The starting design was a helical minibinder of 94 residues, set against a DUF1064 domain-containing protein.

Target sequence: MEQQARRGPLPSAAAVQDPGKVNKYRNTPTTRVTPSGAVLHFDSQKEARRYDFLIERERRGEIRDLRLQVDFTLQEAYTDTEGHRVRAIRYRADFTYHEGAKGVQVVEDVKSRATRTREYAVKKKLLKDRFGIDITEV

Starting binder: SEKERKKEKYKLLEKLEKEIIKKILEAVKKGEDVEEYKDQLWKIGLEEMKISDKYGSEAAKKAELIEKGVDEAEEKESKEELMELLEKIIKENQ

Modelled complex:
Amino acid sequence: MEQQARRGPLPSAAAVQDPGKVNKYRNTPTTRVTPSGAVLHFDSQKEARRYDFLIERERRGEIRDLRLQVDFTLQEAYTDTEGHRVRAIRYRADFTYHEGAKGVQVVEDVKSRATRTREYAVKKKLLKDRFGIDITEV
Amino acid sequence: SEKERKKEKYKLLEKLEKEIIKKILEAVKKGEDVEEYKDQLWKIGLEEMKISDKYGSEAAKKAELIEKGVDEAEEKESKEELMELLEKIIKENQ
């Protein structure tokens, strides 16, 4: 049984907007401007720097379909036999993209305090079990 | 020529890379924050990628290694392995 991951925001690779006045925002530690002109806010400099690297790889044609903050449902919500609602279990990846001519999906998380938790470790196992995906921790 | 101009820019970026990595090592030894230097190294790597249509970036590769080394130093609460990594990179640059 295959479940499609919930789609995250899509930075457009198709058109480069005029970066005129928005260039000054590219210098802030956690803020970046996409090729389409949208302003992105990252939780850390590390995540923002990773974005810079990945967007340049996409420009070079090394990866495609770069997406940010992508949700994967690891277990759907359900109602138990006593009528209690049980919430879904979800994992949110920092980045996803497809790499190489074969288009292998890559799921990346930037290492942080959250990736050192037991909750995250369980979610990694569930992602592998349900989607066959190993997370690349950067 | 355009080819010569790109070659000269790449040489400048390599010099800046080496200089920044030495500053990172110095800051690590003093217990100082290295985030601004890491940011500068990533920017150098991105510039190298922009002028090299076919190849990656040595600065970006080194920036990834150093990022992992900083993460490990924080987890272990020990900077010994990070300093060894930086010294190795500097020696190999000569």
């Amino acid at each position: 049984m295959e479940q499609q991951a919930r789609r995250g925001p899509l930075p457009s690779a198709a058109a480069v907007q005029d970066p005129g006045k928005v260039n000054k925002y590219r210098n802030t530690p956690t803020t970046r401007v996409t090729p389409s002109g949208a302003v992105l806010h990252f939780d850390s400099q590390k995540e923002a720097r990773r974005y810079d690297f990945l967007i340049e790889r996409e420009r070079r044609g090394e990866i495609r379909d770069l997406r940010l903050q992508v949700d994967f449902t690891l277990q759907e919500a359900y109602t138990d036999t006593e009528g209690h609602r049980v919430r879904a279990i979800r994992y949110r990846a920092d980045f996803t993209y497809h790499e190489g001519a074969k288009g292998v999906q890559v799921v990346e998380d930037v290492k942080s305090r959250a990736t050192r938790t037991r909750e995250y470790a369980v979610k990694k196992k569930l992602l592998k079990d349900r989607f066959g995906i190993d997370i690349t921790e950067v | 020529s355009e080819k010569e101009r790109k070659k000269e820019k790449y040489k400048l970026l390599e010099k800046l890379e080496k200089e920044i990595i030495k500053k990172i090592l110095e800051a690590v030894k003093k217990g100082e924050d290295v985030e601004e230097y890491k940011d500068q190294l990533w920017k150098i790597g991105l510039e190298e990628m922009k002028i090299s249509d076919k190849y990656g970036s040595e600065a970006a590769k080194k920036a990834e290694l150093i990022e992992k080394g900083v993460d490990e130093a924080e987890e272990k609460e020990s900077k010994e392995e990070l300093m060894e990594l930086l010294e190795k990179i500097i020696k190999e640059n000569q």

Binder helices 2 and 3 lay across a largely basic, helical stretch of the target. W42, M49 and A60 gathered around the target's F53, the loop between the helices made backbone hydrogen bonds with target R60, and acidic residues along helix 3 paired with the target's K46, R49, R50, K111 and R116. Every structure and binding effect described here was computed, and none was measured. Each round altered the best design so far, called the parent.

Round 1 tried E35Y/M49Q. E35 had formed a salt bridge with target R49, while M49 lay among the target's F53, E56, R57 and R60. The variant scored below the parent. It docked differently, with Y35 against target A77 and R85 and Q49 hydrogen bonded to target R67 and D71. Removing a charge pair and a nonpolar anchor together probably made the original site less attractive.

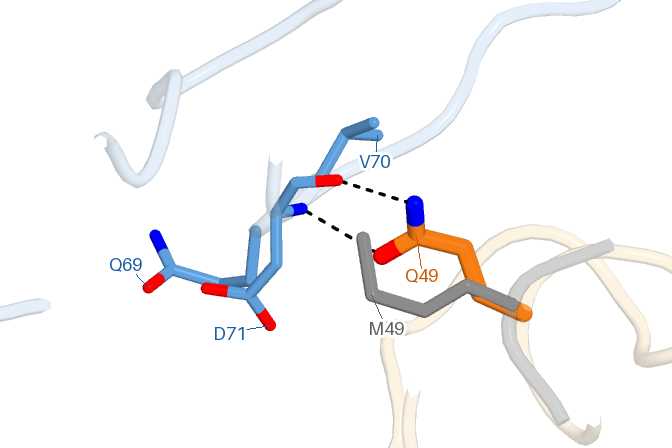
M49Q near target Q69, V70 and D71, with the parent overlaid on the variant's pose (old side chain gray, new one orange, target residues blue). Throughout, dashed lines are the polar contacts of just the one model drawn; the text counts only contacts that most of the models share.

Round 2, M49Y/D71M, changed the same methionine along with the aspartate that paired with target K46. This also scored below the parent. Y49 kept the methionine's partners and added a hydrogen bond to target E62, and M71 rested on target K111. However, Y55 lost its bond to target R60 and E75 its bridge to target K111. The lost polar contacts may have outweighed the new ones.

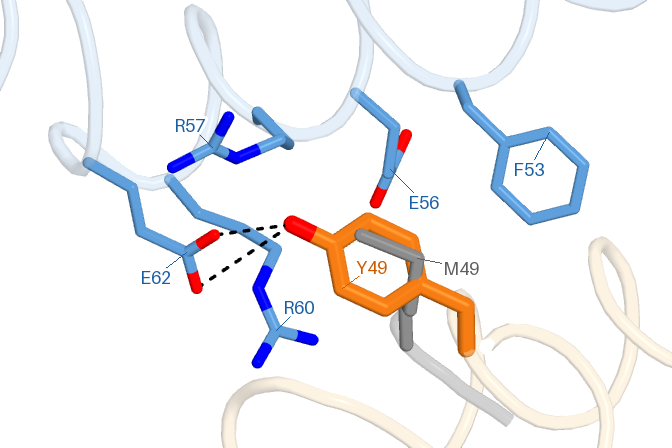
M49Y among the target's F53, E56, R57, R60 and E62.

In round 3, S52K/E75N replaced a loop serine whose backbone bonded to target R60 and a glutamate that bridged target K111 and R116. The result scored far below the parent and could not be placed reliably. Both substitutions made the binder more positive, plausibly a poor match for this basic surface.

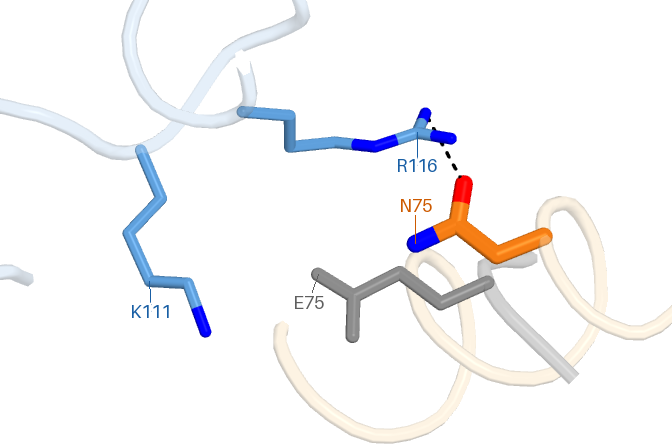
E75N with the target's K111 and R116.

Round 4 introduced Y55L/E67R. Y55 had made a backbone hydrogen bond with target R60, and E67 had lain against target K46 while pairing with target R49. The pair scored far below the parent, with no dependable binding mode. An arginine facing two basic residues was a likely cause, though the loop substitution could have contributed.

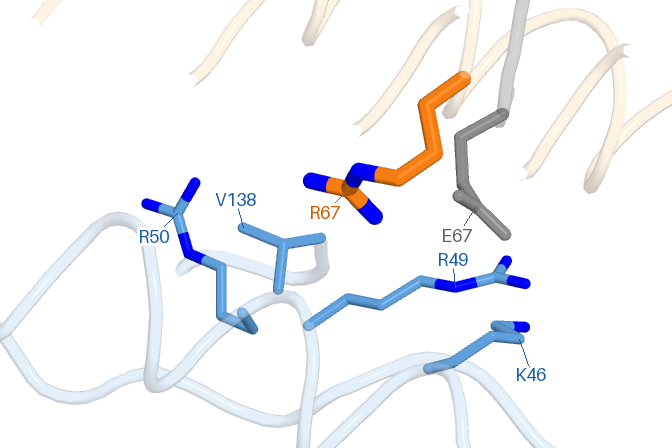
E67R with the target's K46, R49, R50 and V138.

Round 5 brought L46H/K50D to helix 2, where L46 had rested on target D52 and K50 on target E56. It scored far below the parent, and its position was uncertain. This part of the site is acidic, so D50 may have been repelled, while histidine may have been a poor stand-in for leucine's nonpolar surface.

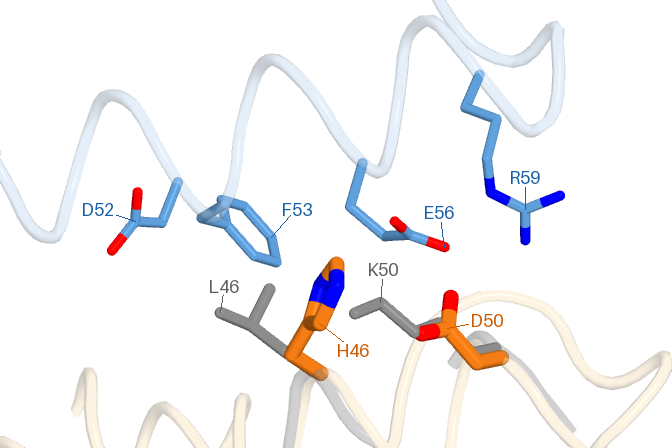
L46H/K50D overlaid on the parent's pose, with target D52, F53, E56 and R59.

Round 6 combined E64K/L82I. E64 had paired with target R50, whereas L82, on helix 4, had no consistent contact. The variant scored below the parent. K64 only grazed target V138, I82 stayed out of the interface, and the links from Y55 to target R60 and from E75 to target K111 disappeared. Reversing the charge beside an arginine seemed the likelier cause.

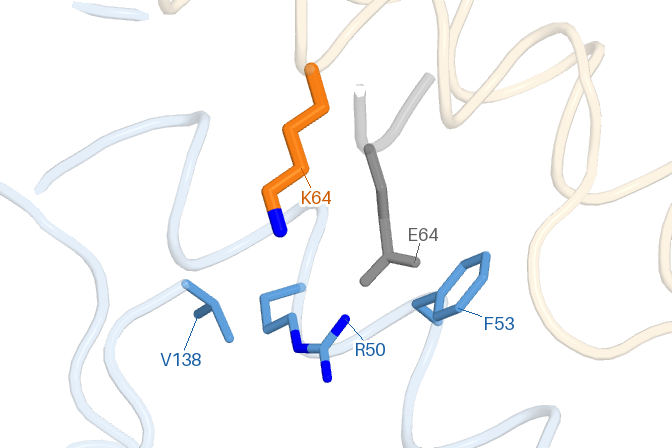
E64K with the target's R50, F53 and V138.

In round 7, D39Y/L46H altered an aspartate that just brushed target R49 and the leucine that sat on target D52. The design scored far below the parent, leaving no trustworthy contacts to read. L46H had now appeared in two large drops, which cast suspicion on it without separating it from its companions.

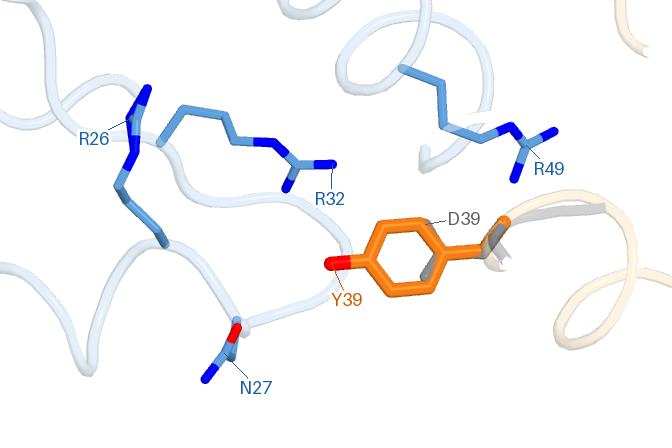
D39Y overlaid on the parent's pose, with target R26, N27, R32 and R49.

Round 8, D39S/A60R, changed that same peripheral aspartate and the alanine lying against target F53. It scored far below the parent, and no clear docking emerged. A long, positive side chain may have been hard to accommodate at an aromatic patch flanked by arginines.

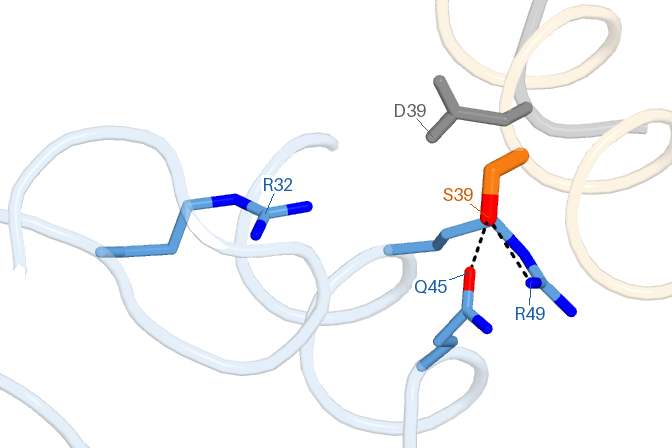
D39S with the target's R32, Q45 and R49.

Round 9 tested L12E/D71F. L12, on helix 1, had no lasting contact with the target, and D71 had paired with target K46. The variant scored below the parent. E12 remained uninvolved, F71 settled against target K111, S112 and R116, and E75 lost its bridge to target K111. As with methionine at 71, nonpolar packing apparently failed to repay the lost salt bridges, although E12 might also have unsettled the fold.

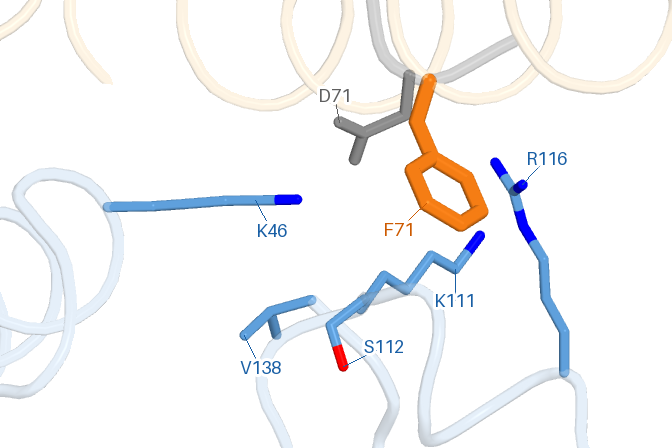
D71F with the target's K46, K111, S112, R116 and V138.

Round 10 used W42E/D71F, again replacing the partner of target K46, along with the tryptophan that covered target R49 and F53. This combination scored far below the parent. The binder shifted: E42 scarcely reached target R49, F71 moved to target E137, E67 lost both its partners, and binder K43 came up against the like-charged R49. The steeper drop than in round 9 suggested that glutamate suited position 42 poorly.

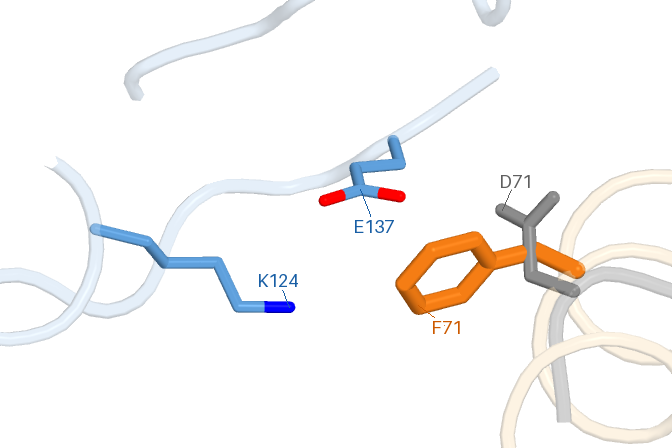
D71F near target K124 and E137, with the parent overlaid on the variant's pose.

Round 11 made M49E/K50Y, at the methionine spanning target F53, E56, R57 and R60 and the lysine resting on target E56. It scored far below the parent and yielded no credible arrangement. A carboxylate at 49 would have faced an aromatic ring and another acid, a plausible penalty, though the share due to Y50 was unknown.

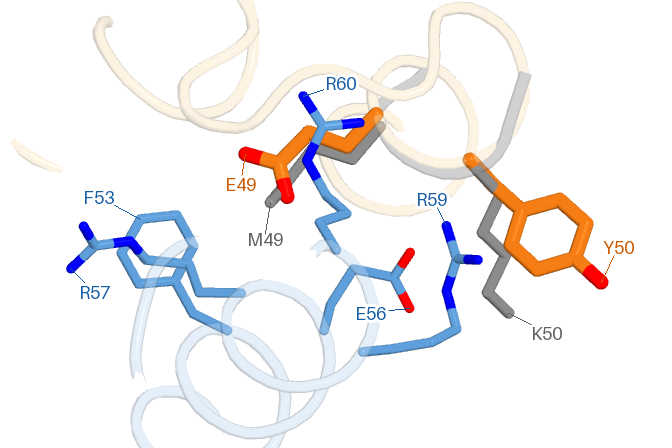
M49E/K50Y overlaid on the parent's pose, with target F53, E56, R57, R59 and R60.

Round 12 tried K38M/E64Q. K38 had sat near the likewise positive target R49, and E64 had formed a salt bridge with target R50. The variant scored above the parent, and both substitutions were carried forward. M38 touched target R49 only lightly, Q64 hydrogen bonded to target R50 while leaning on F53, and binder E74 gained a salt bridge with target R116. Methionine probably relieved a repulsion, and glutamine, unlike the earlier lysine, could sit beside an arginine without a charge clash. Neither was tested alone.

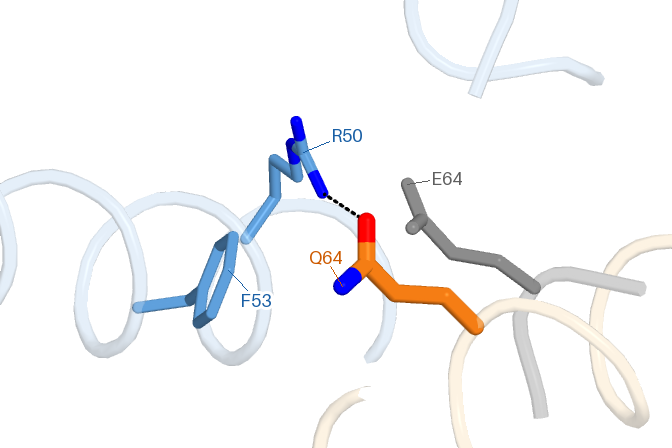
E64Q with the target's R50 and F53.

Round 13 applied L46S/E74Y to this new parent, in which L46 lay against target D52 and F53 and E74 paired with target R116. The result scored far below the parent, with its placement unresolved. Shrinking a central nonpolar side chain while removing an outlying charge pair may have cost too much support.

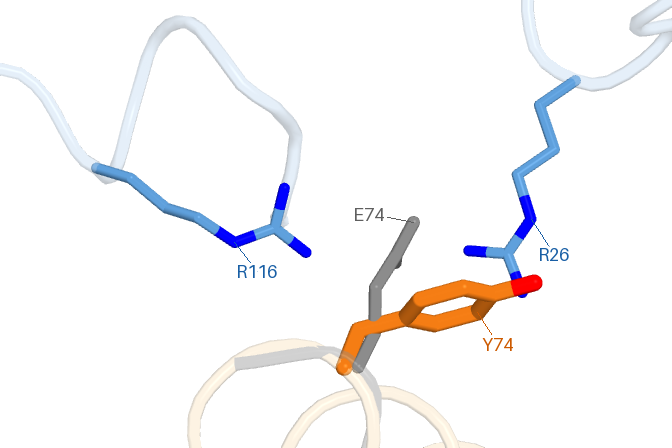
E74Y overlaid on the parent's pose, with target R26 and R116.

In round 14, W42N/A60M replaced the tryptophan over target R49 and F53 and an alanine that by now only skimmed F53. It scored above the parent and took its place. N42 kept contact with target R49, and M60 packed against target F53. Coverage of the ring thus seemed to pass from position 42 to position 60, where methionine offered reach without the charge of the arginine tried earlier. The two substitutions may have depended on each other.

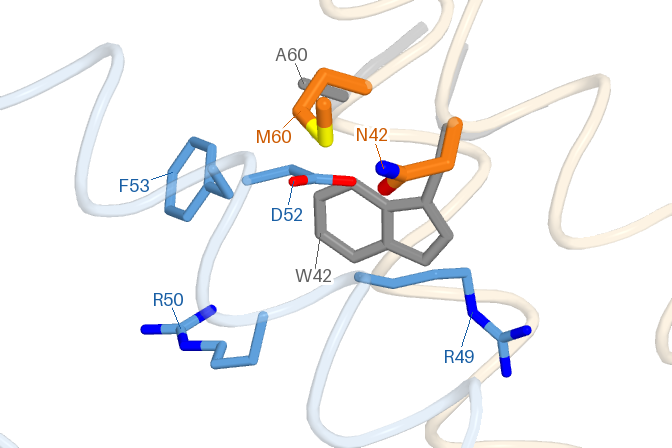
W42N/A60M with the target's R49, R50, D52 and F53.

Round 15 introduced N42Q/Y55Q. N42 had rested on target R49, and the Y55 backbone had bonded to target R60. The variant scored below the parent. Q42 added a hydrogen bond to the backbone of target R49, but the binder slid and Q55 lost steady contact. S52 and D53 gave up their backbone bonds to target R60, and D53 switched its salt bridge from target R59 to R60. The tyrosine may have been holding the loop in shape.

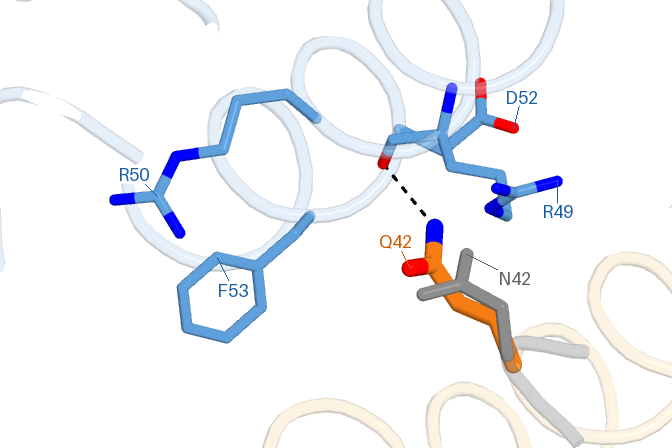
N42Q with the target's R49, R50, D52 and F53.

Round 16 tested D53Q/E67Y. D53 had paired with target R59 and made a backbone bond to target R60, while E67 had touched target K46 and paired with R49. This design scored far below the parent. Q53 still held target R60 and Y67 lay against target R49, but both salt bridges were gone, as were the bonds from D39 to target Q45 and from Y55 to target R60. New hydrogen bonds from N42 to target D52 and from Q64 to target R50 apparently could not compensate.

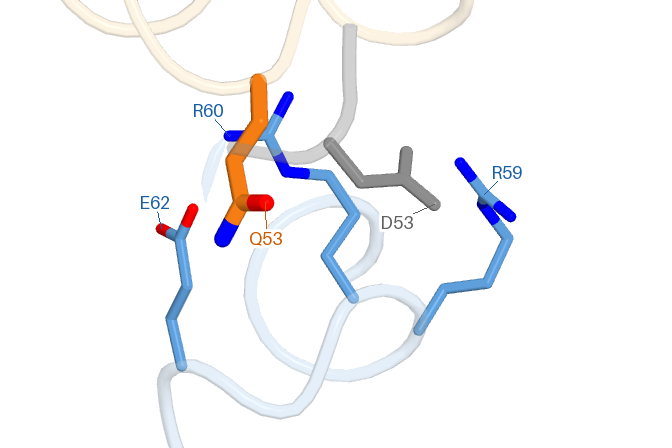
D53Q with the target's R59, R60 and E62.

Round 17, E48M/Y55E, changed a helix 2 glutamate with no regular target contact and the loop tyrosine bonded to target R60. It scored below the parent. Neither new residue engaged the target consistently. M49 lost contact with target E56, S52 lost its bond to target R60, and D53 again traded target R59 for R60. The resemblance to round 15 supported a structural role for Y55.

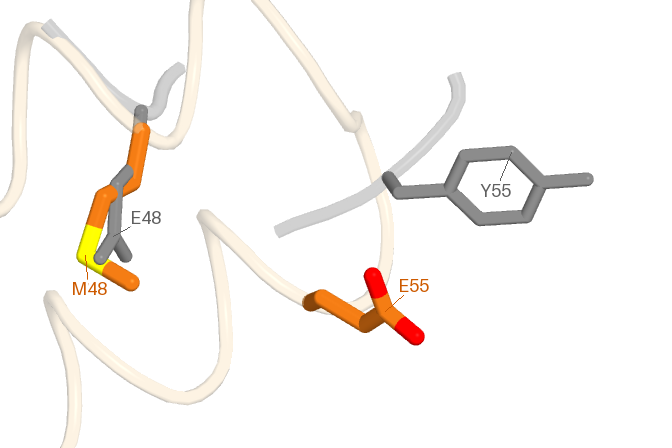
E48M/Y55E with the parent overlaid on the variant's pose and no target residue near enough to draw.

The best design overall came from round 14. It carried K38M/W42N/A60M/E64Q, scored far above the starting design, and had a confidently predicted interface.

Final binder: SEKERKKEKYKLLEKLEKEIIKKILEAVKKGEDVEEYMDQLNKIGLEEMKISDKYGSEAMKKAQLIEKGVDEAEEKESKEELMELLEKIIKENQ

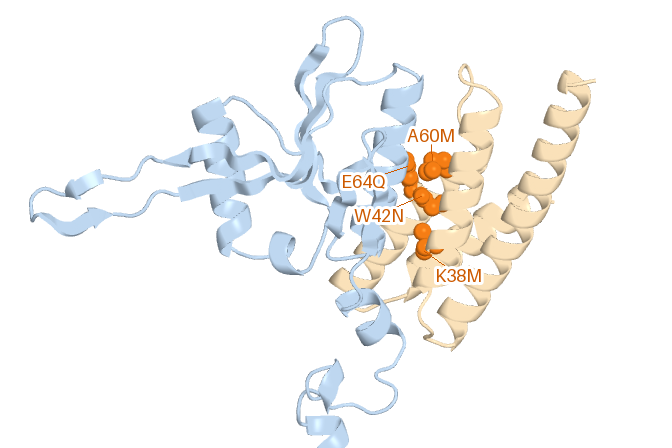
The final complex, with the target pale blue, the binder pale orange and the side chains changed by K38M/W42N/A60M/E64Q as orange spheres.

Against this target, the predictions favored an uncharged center surrounded by well-placed acids. Binder M49, M60 and Q64 enclosed the target's F53, with L46 and K50 alongside on the patch formed by target D52 and E56. Flexible nonpolar side chains suited 49 and 60, and leucine suited 46. Asparagine sufficed at 42 when paired with M60, and neutral residues at 38 and 64 were preferred as a pair. Around this center, E35, D39 and E67 formed salt bridges with target R49, D71 with target K46 and D53 with target R59, while E75 lay against target R116. The loop held target R60 through backbone hydrogen bonds at 52, 53 and 55, and did best with tyrosine at 55.

Because substitutions always came in pairs, the preferences at single positions remained inferences. Within that limit, the predictions disfavored new positive charges facing the target's basic residues, acids at 42, 49 or 50, polar replacements for L46, and exchanging the acids at 67 and 71 for bulky uncharged side chains, even when those made contacts of their own.